# Antibody Fv designs against ribosomal protein uL18

One glutamate on bacterial large ribosomal subunit protein uL18 sits where the binder's heavy-chain loops converge. The starting antibody Fv is modelled reaching it with an arginine, a lysine and a stretch of backbone. All structures here are computed, and the effect of each mutation is inferred from them rather than measured.

Target: MKNKKLLKKELRKKRIRSKIQGSDKKPRLSVYRSSKHIYAQVINDSKSETLVSVNDREVKDEKKRSKMEIALESGKIIAQKAIKQKIHEVVFDRNGNKYHGRVKALAEGAREGGLKF

Starting binder: VH: EVQLVESGGGLVQPGGSLRLSCAASGFTFSSNRMHWVRQAPGKGLEWVGWIKAEYGLTNYADSVKGRFTISADTSKNTAYLQMNSLRAEDTAVYYCARKDYDYDSPTPQADVLEYWGQGTLVTVSS VL: DIQMTQSPSSLSASVGDRVTITCRASQDIIIYLAWYQQKPGKAPKLLIYSADSLESGVPSRFSGSGSGTDFTLTISSLQPEDFATYYCQQNQDYPWTFGQGTKVEIK

Predicted starting complex, target first:
């Protein structure tokens, strides 16, 4: 039973990686979400290199922001970091998460910050 | 075709209240920010605030915070600017403005003021 | 707050002239700069976004350049319909702020 869970996780990762590959010119915007936190990275897969990243703790929470607002702002922040490094276009990788909730909010924030995907 | 039409401007005394409307057509209202921008007679442009109705979020310039409230009725594709405790310096033409996002297109979708209404004049005078 | 300073406040030019308007931000705004045109009695019209990207339907004689703190709007050959006031605006951080405007008058 435990081996089936690990195998299913590895097969899902393999399918995602086979469909979503970042490069020097079109790196991968990868989103990781937990129950409490959301993180994102822009990755050059050909060099195994993280180009920019955002941790939701980088969002100042002086106004009791909701988890959705924090995700939206995290998306804006990583887009600004990417554009400062002249990265305008990415491939979005939701790491098996559904495109809704905080993952969708982060993607919308990244687009509002000017990333194309 | 995106269209924005403001209404509700007029003459009001200091300390009074007024509600402006921004009727929108040609896009899904709730998925996009709606901004309010004002321009005092003979002056430049001042950002007032925005609403992102899908997330229930608003933001305001310090000059209006606590006195103005932005809301939306998504079933009517309409945003509202409730202005309370009006002052002479609130006299301006009020615009609503937004970006039309096309999430089916891969083009960059920066949050800018692409579409503007024609504006509605608010005069605060005794 | 990010202050936006335009130069000049006004200028006079002839049809066919090359016109240059500058905009300076009080801090680094990367490329988060837009240019608007406003004619008397009308709403502003977006010309340029992201410092150098031309809005759909805007004539190619308009161009934008710059990054960081210094930005420029150029009209390569001024036309009679370009008589207007021009505003820059930063959209990196709230509150969004506009320059004071540059009035372009035809001689």
């Amino acid at each position: 039973m435990k081996n089936k869970k690990l195998l299913k996780k590895e097969l899902r990762k393999k399918r995602i990686r086979s469909k979503i590959q970042g490069s020097d010119k079109k790196p991968r915007l990868s989103v990781y979400r937990s129950s409490k936190h959301i993180y994102a990275q822009v990755i050059n897969d050909s060099k195994s290199e993280t180009l920019v990243s955002v941790n939701d703790r980088e969002v100042k929470d002086e106004k009791k922001r909701s988890k959705m607002e924090i995700a939206l702002e995290s998306g804006k922040i990583i887009a600004q970091k990417a554009i400062k490094q002249k990265i305008h276009e990415v491939v979005f990788d939701r790491n098996g998460n559904k495109y809704h909730g905080r993952v969708k909010a982060l993607a919308e924030g990244a687009r509002e910050g000017g990333l194309k995907f | 075709e995106v269209q924005l039409v403001e209404s509700g401007g007029g003459l009001v005394q200091p300390g009074g209240s007024l509600r402006l409307s921004c009727a929108a057509s040609g896009f899904t209202f709730s998925s996009n920010r709606m901004h309010w921008v004002r321009q005092a007679p003979g002056k430049g442009l001042e950002w007032v605030g925005w609403i992102k109705a899908e997330y229930g979020l608003t933001n305001y310039a310090d000059s209006v915070k606590g006195r103005f409230t932005i809301s939306a009725d998504t079933s009517k594709n309409t945003a509202y600017l409730q202005m309370n405790s009006l002052r002479a310096e609130d006299t301006a033409v009020y615009y609503c403005a937004r970006k039309d996002y096309d999430y089916d297109s891969p083009t960059p979708q920066a949050d800018v003021l692409e579409y503007w209404g024609q504006g509605t004049l608010v005069t605060v005078s005794s | 707050d990010i202050q936006m300073t335009q130069s000049p406040s006004s200028l006079s030019a002839s049809v066919g002239d090359r016109v240059t308007i500058t905009c300076r931000a009080s801090q680094d705004i990367i490329i988060y700069l837009a240019w608007y045109q406003q004619k008397p009695g009308k709403a502003p019209k977006l010309l340029i976004y992201s410092a150098d990207s031309l809005e759909s339907g805007v004539p190619s004689r308009f161009s934008g350049s710059g990054s960081g703190t210094d930005f420029t709007l150029t009209i390569s050959s001024l036309q009679p319909e370009d008589f207007a006031t021009y505003y820059c605006q930063q959209n990196q951080d709230y509150p969004w702020t506009f320059g004071q405007g540059t009035k372009v008058e035809i001689k």

H: and L: mark the binder's heavy and light chains, and unprefixed residues belong to the target. Numbering is sequential along each chain, not a standard antibody scheme.

The glutamate is E112. It shares a mostly helical surface with E108, E69, M68 and L72, which also face the heavy chain. The light chain covers K76, Q80, I83, K84 and G113. Each mutant is made from the baseline, meaning the best design so far, and compared with it.

## The heavy-chain loops and CDR-L1

The predicted consequence of Y to D at position H:55 is greatly weakened binding. This CDR-H2 tyrosine rests against M68, A105 and E108 and hydrogen bonds to E108. Aspartate offers little nonpolar surface and would bring negative charge toward that glutamate. The mutant cannot be placed reliably on the target, so this explanation rests on the old contacts.

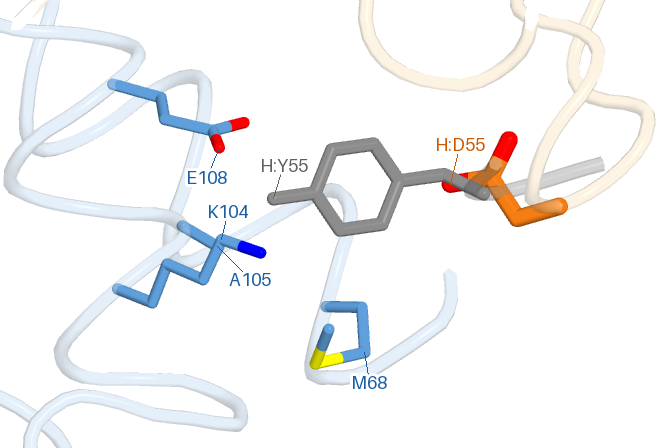
Y to D at H:55, overlaid on the baseline pose near M68, K104, A105 and E108, with the old side chain gray, the new one orange and target residues blue. The close-ups each come from a single predicted structure, whose polar contacts are dashed; only those that persist from model to model count as bonds in the text.

Y to L at position L:32 is expected to leave the binder holding the target less tightly. In CDR-L1, the tyrosine lies against Q80 and G113 and hydrogen bonds to the G113 backbone. Leucine keeps only the packing with G113, and the salt bridges from H:K52 to E112 and L:D28 to K84 also disappear. A shorter, branched side chain apparently fills this space less well.

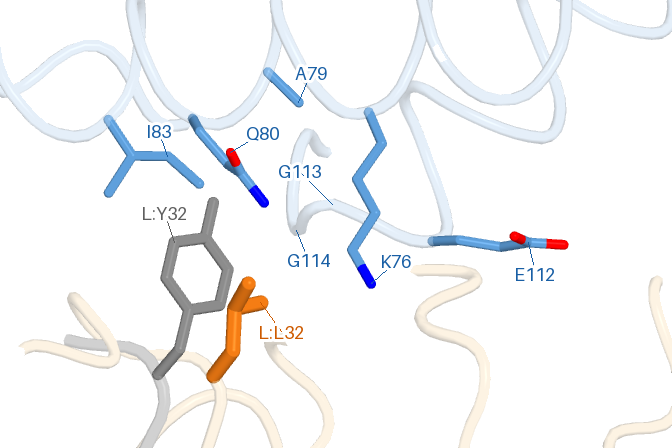
Y to L at L:32, with target residues including Q80, I83 and G113.

The computed outcome of R to I at position H:33 with L to N at position H:57 is a large loss of engagement. H:R33, in CDR-H1, forms a salt bridge with E112 that isoleucine cannot make. H:L57, in CDR-H2, leans on E69, and asparagine is more polar. No dependable arrangement of the complex emerges, and either mutation could be responsible.

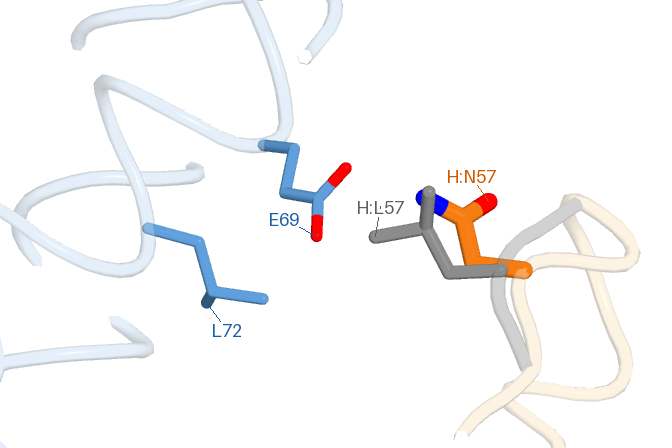
L to N at H:57, overlaid on the baseline pose beside E69 and L72.

Predicted affinity after Y to N at position H:55 stands far below that of the baseline, and the binder's placement is again uncertain. Asparagine is about the size of aspartate but neutral, so charge repulsion cannot explain both results. Losing the ring that covers M68, A105 and E108 is the likelier common cause.

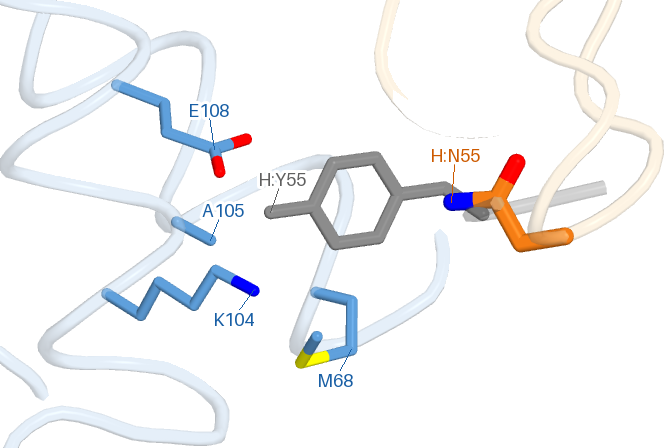
Y to N at H:55, overlaid on the baseline pose near M68, A105 and E108.

With M to T at position H:34, the complex is predicted to be more stable, and this mutant becomes the baseline. Neither residue makes a consistent contact with the target, so contacts do not explain the gain. This CDR-H1 position usually points into the antibody core, and a smaller side chain might shift the neighboring H:R33.

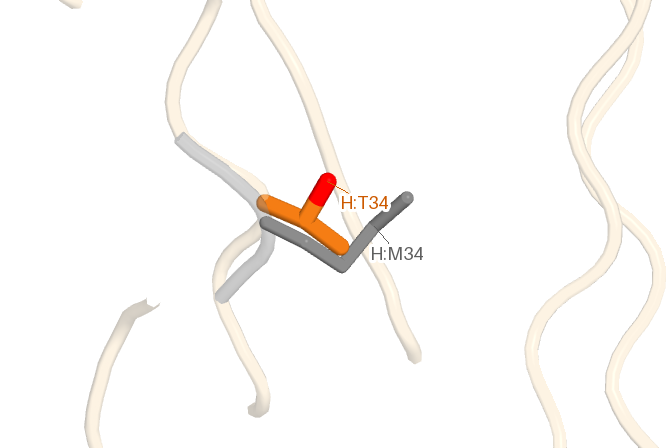
M to T at H:34, with no target residue close enough to be drawn.

## Around K76 and Q80

The modelled consequence of S to D at position H:105 with Y to F at position L:32 is roughly preserved binding, and the baseline stays. The CDR-H3 serine only grazes K116, and aspartate finds no lasting partner. Phenylalanine gives up the contacts with G113 but sits against Q80 and I83, while L:Q92 gains a hydrogen bond to Q80. The tyrosine hydroxyl seems dispensable in this combination, where the ring remains.

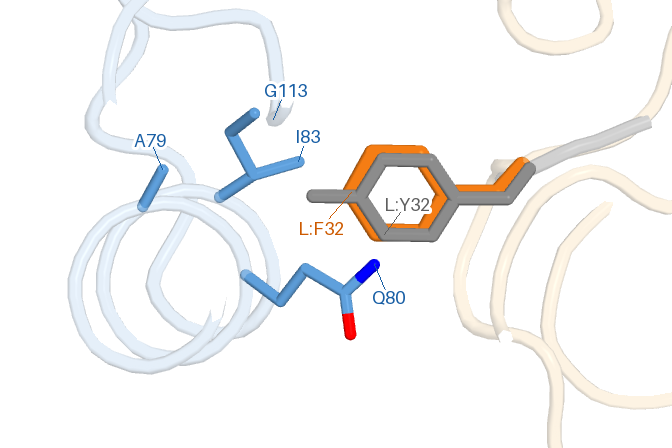
Y to F at L:32, with A79, Q80, I83 and G113.

Y to S at position L:32 is predicted to leave the binder attached far less tightly. Serine has a hydroxyl but is probably too short to span Q80 and G113 as tyrosine does. The modelled complex is too uncertain to show any new contacts.

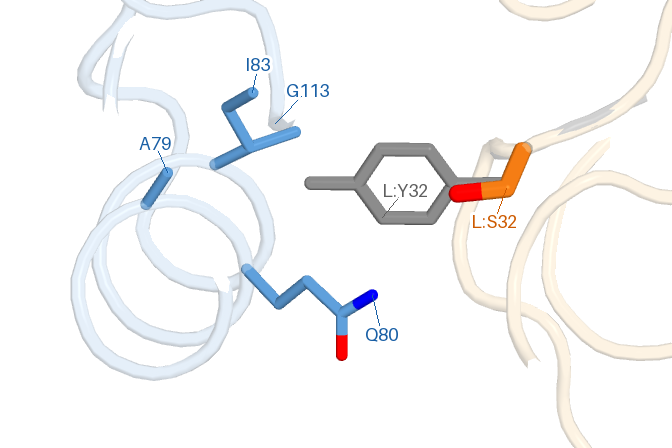
Y to S at L:32, overlaid on the baseline pose near Q80, I83 and G113.

The expected outcome of D to R at position L:93 is a large loss of engagement. This CDR-L3 aspartate only brushes K76, but its charge complements the lysine. Arginine would put a bulky positive group there instead. Repulsion is plausible, though there is no trustworthy structure of the mutant complex to support it.

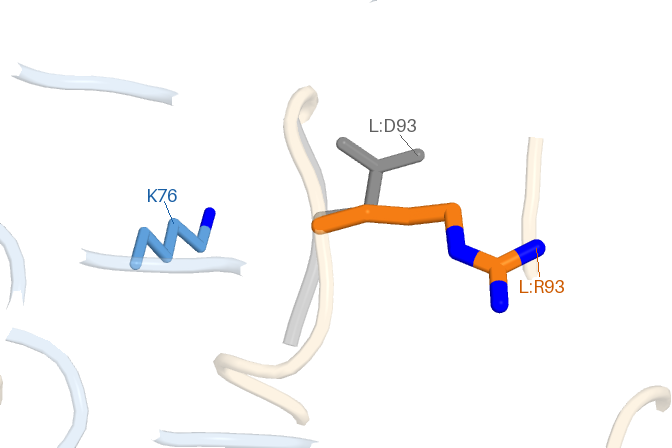
D to R at L:93, overlaid on the baseline pose beside K76.

Computed affinity after D to S at position L:52 and Q to V at position L:92 stands above that of the baseline, and both mutations are carried forward. L:52, in CDR-L2, has no persistent target contact before or after. L:92, in CDR-L3, hydrogen bonds to K76 and Q80 through its backbone, and valine keeps those bonds. The contacts do not account for the gain, and neither mutation can be credited alone.

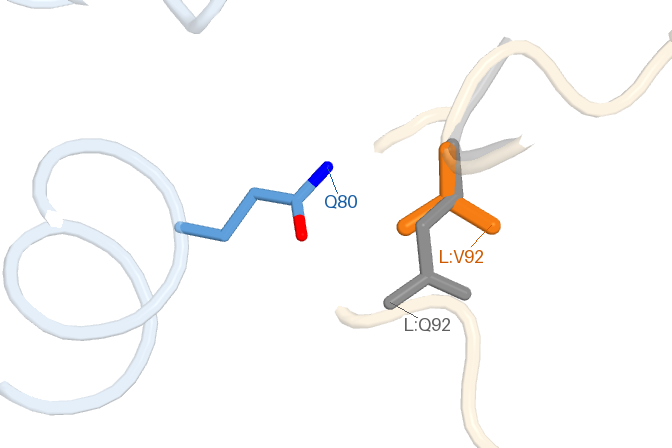
Q to V at L:92, beside Q80.

## Around E108 and G113

Assuming the binder acquires Y to E at position H:55 and Y to K at position H:103, the complex is predicted to be much less stable. Glutamate trades the tyrosine's packing and hydrogen bond for a like charge close to E108, although H:E54 no longer sits close to that residue. In CDR-H3, H:Y103 lightly touches E108 and R111, while lysine makes no regular contact. The result fits the earlier losses at H:55, but H:103 may contribute.

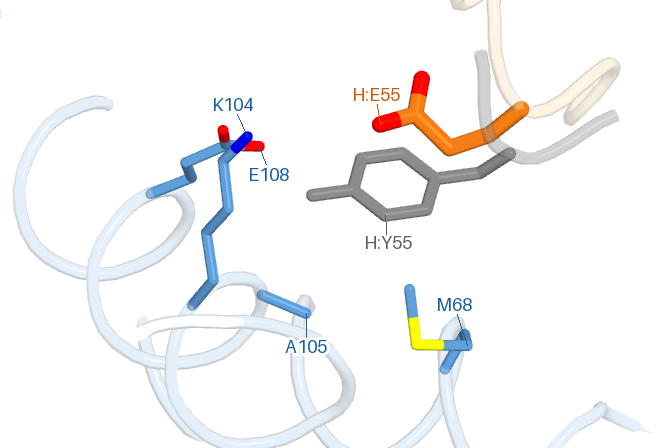
Y to E at H:55, with M68, K104, A105 and E108.

The predicted consequence of Y to W at position H:55 with I to T at position L:30 is essentially preserved binding, so neither is adopted. Tryptophan still covers M68, A105 and E108 and also reaches K104, but lacks the hydrogen bond to E108. In CDR-L1, threonine keeps the isoleucine's contact with K84 and loses the one with Q80. H:K52 also loses its salt bridge to E112. A large ring at H:55 seems to matter more than the hydroxyl, though the two mutations could offset each other.

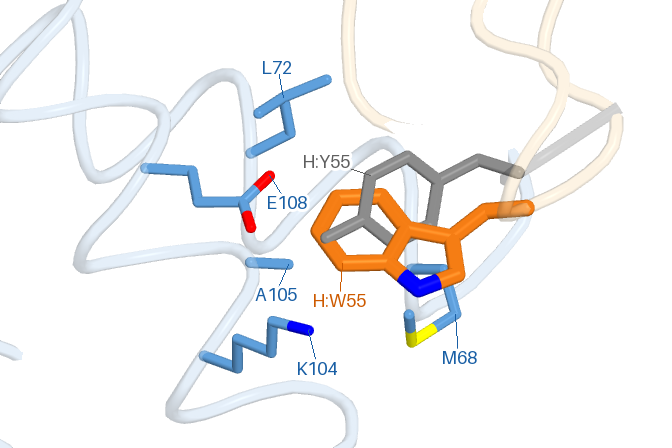
Y to W at H:55, with M68, L72, K104, A105 and E108.

Y to N at position L:32 is expected to leave the binder gripping the target much less tightly. Asparagine makes only glancing contact with G113, losing both the packing against Q80 and the backbone hydrogen bond. The series suggests that size and shape matter here: aromatic rings fare best, leucine worse, and small polar residues worst.

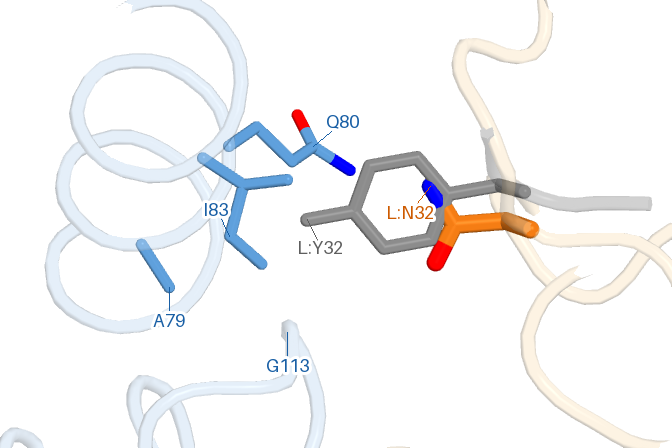
Y to N at L:32, with A79, Q80, I83 and G113.

The modelled outcome of K to S at position H:52 with Y to F at position L:94 is a large loss of engagement, with no reliable binding geometry. The CDR-H2 lysine lays its chain against L72 and forms salt bridges with E108 and E112, roles that serine is too short and uncharged to fill. L:Y94, in CDR-L3, merely skims K76. The lysine is the likelier cause, but it is not changed on its own.

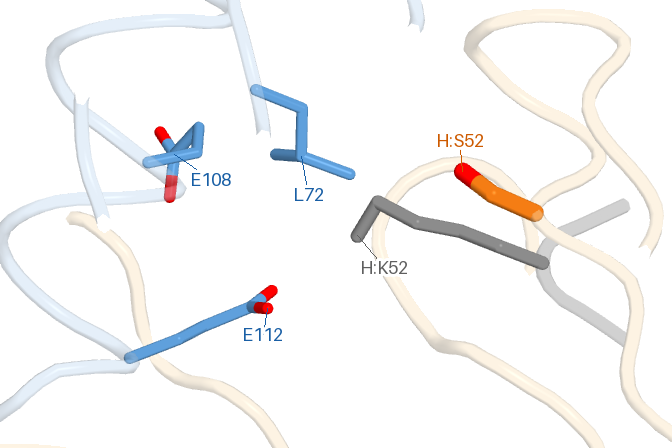
K to S at H:52, with L72, E108 and E112.

## The G114 loop and the lysine rim

Predicted affinity after A to V at position H:110 stands above that of the baseline, and the mutation is kept. The CDR-H3 alanine has only faint contact with R111 and E112, whereas valine settles against G114 in the loop just beyond the helix. Glycine leaves its backbone exposed, and the larger nonpolar side chain probably covers that surface better.

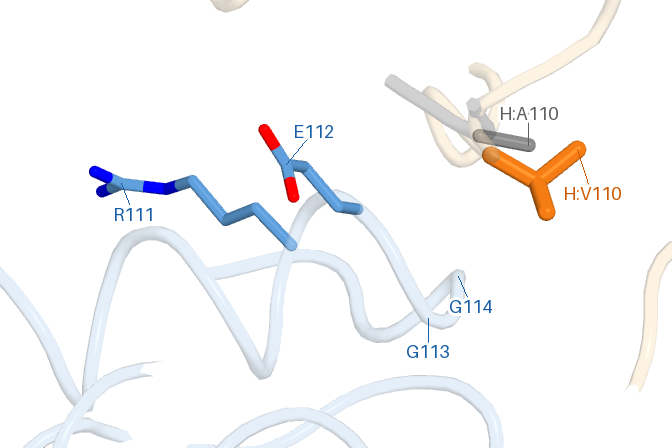
A to V at H:110, with R111, E112, G113 and G114.

With Y to D at position L:94, the complex is predicted to be about as stable as before, and the baseline is unchanged. Both residues only just reach K76, and the added negative charge produces no salt bridge. This position appears to contribute little to the interface.

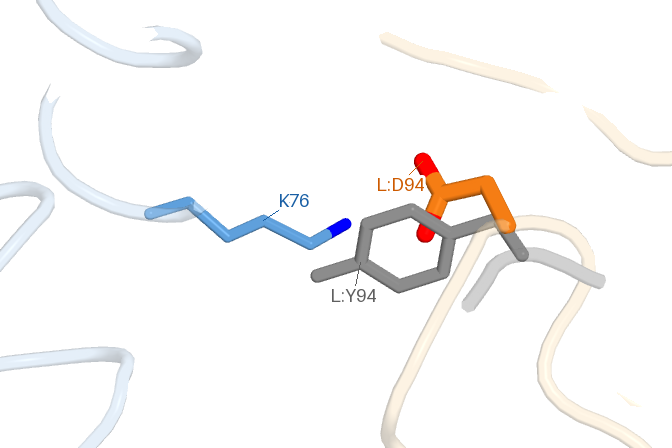
Y to D at L:94, beside K76.

The computed consequence of L to K at position H:57 with P to T at position H:108 is greatly weakened binding. In the baseline, H:L57 rests on E69 and H:P108, in CDR-H3, rests on G114. Lysine could in principle pair with E69, but the mutant has no well-defined position on the target. Lost leucine packing or a more flexible loop without proline could each be responsible.

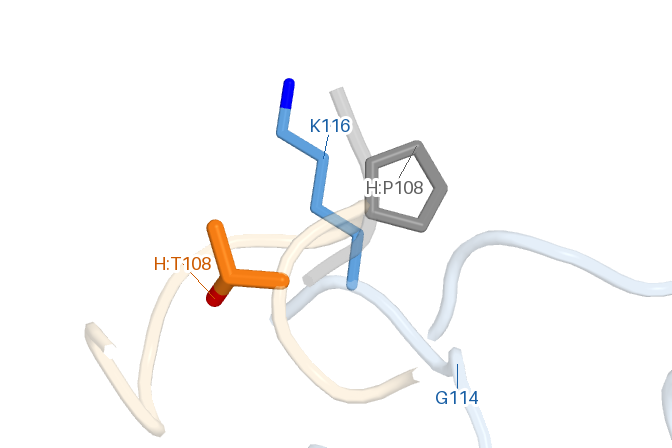
P to T at H:108, overlaid on the baseline pose near G114 and K116.

D to E at position L:28 with Y to Q at position L:94 is predicted to leave the binder holding on less tightly, so neither is kept. The CDR-L1 aspartate forms a salt bridge with K84, which the longer glutamate only grazes. Glutamine, like tyrosine, stays at the fringe of K76. L:Y32 gains contact with I83, but L:D93 loses the salt bridge it makes with K76 in the baseline. Since L:94 tolerates aspartate, L:28 is the stronger suspect, though it is not isolated.

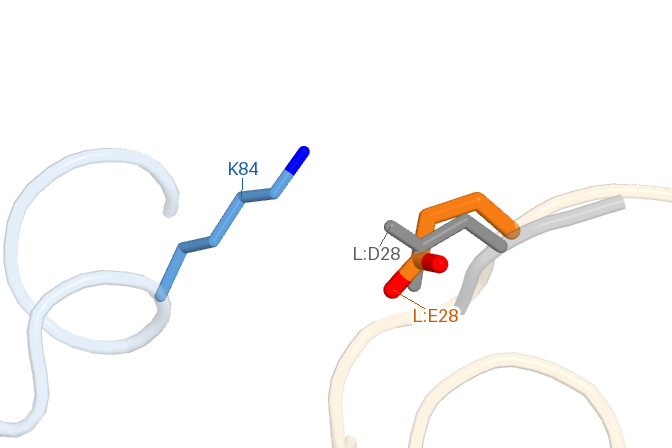
D to E at L:28, beside K84.

## What the target wants

The best design carries M to T at H:34, A to V at H:110, D to S at L:52 and Q to V at L:92. Its predicted binding is far better than that of the starting binder, and its interface is modelled with confidence.

Final binder: VH: EVQLVESGGGLVQPGGSLRLSCAASGFTFSSNRTHWVRQAPGKGLEWVGWIKAEYGLTNYADSVKGRFTISADTSKNTAYLQMNSLRAEDTAVYYCARKDYDYDSPTPQVDVLEYWGQGTLVTVSS VL: DIQMTQSPSSLSASVGDRVTITCRASQDIIIYLAWYQQKPGKAPKLLIYSASSLESGVPSRFSGSGSGTDFTLTISSLQPEDFATYYCQQNVDYPWTFGQGTKVEIK

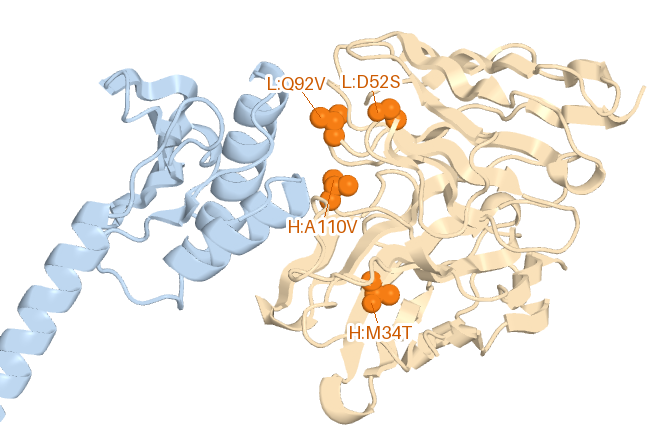
The whole final complex, with the target pale blue, the binder pale orange and side chains that differ from the start as orange spheres.

The predictions favor large aromatic side chains at H:55, over M68, A105 and E108, and at L:32, against Q80 and G113. Tyrosine suits both. Tryptophan at H:55 and phenylalanine at L:32 are tolerated in the double mutants tried, while small polar or acidic replacements at H:55 and small polar ones at L:32 are best avoided.

They also favor keeping complementary charges: H:R33 and H:K52 facing the acidic E108 and E112 patch, L:D28 facing K84, and L:D93 facing K76. Only L:93 is changed alone, and it argues against arginine there. H:L57 and H:P108 are worth retaining on similarly indirect evidence.

Around the G114 loop, the predictions favor valine over alanine at H:110. H:D111 and L:V92 hydrogen bond through their backbones, so the shape of those loops probably matters too. The modelled gains all leave the aromatic anchors and charged partners in place, and come from changes at the edge of the interface or behind it.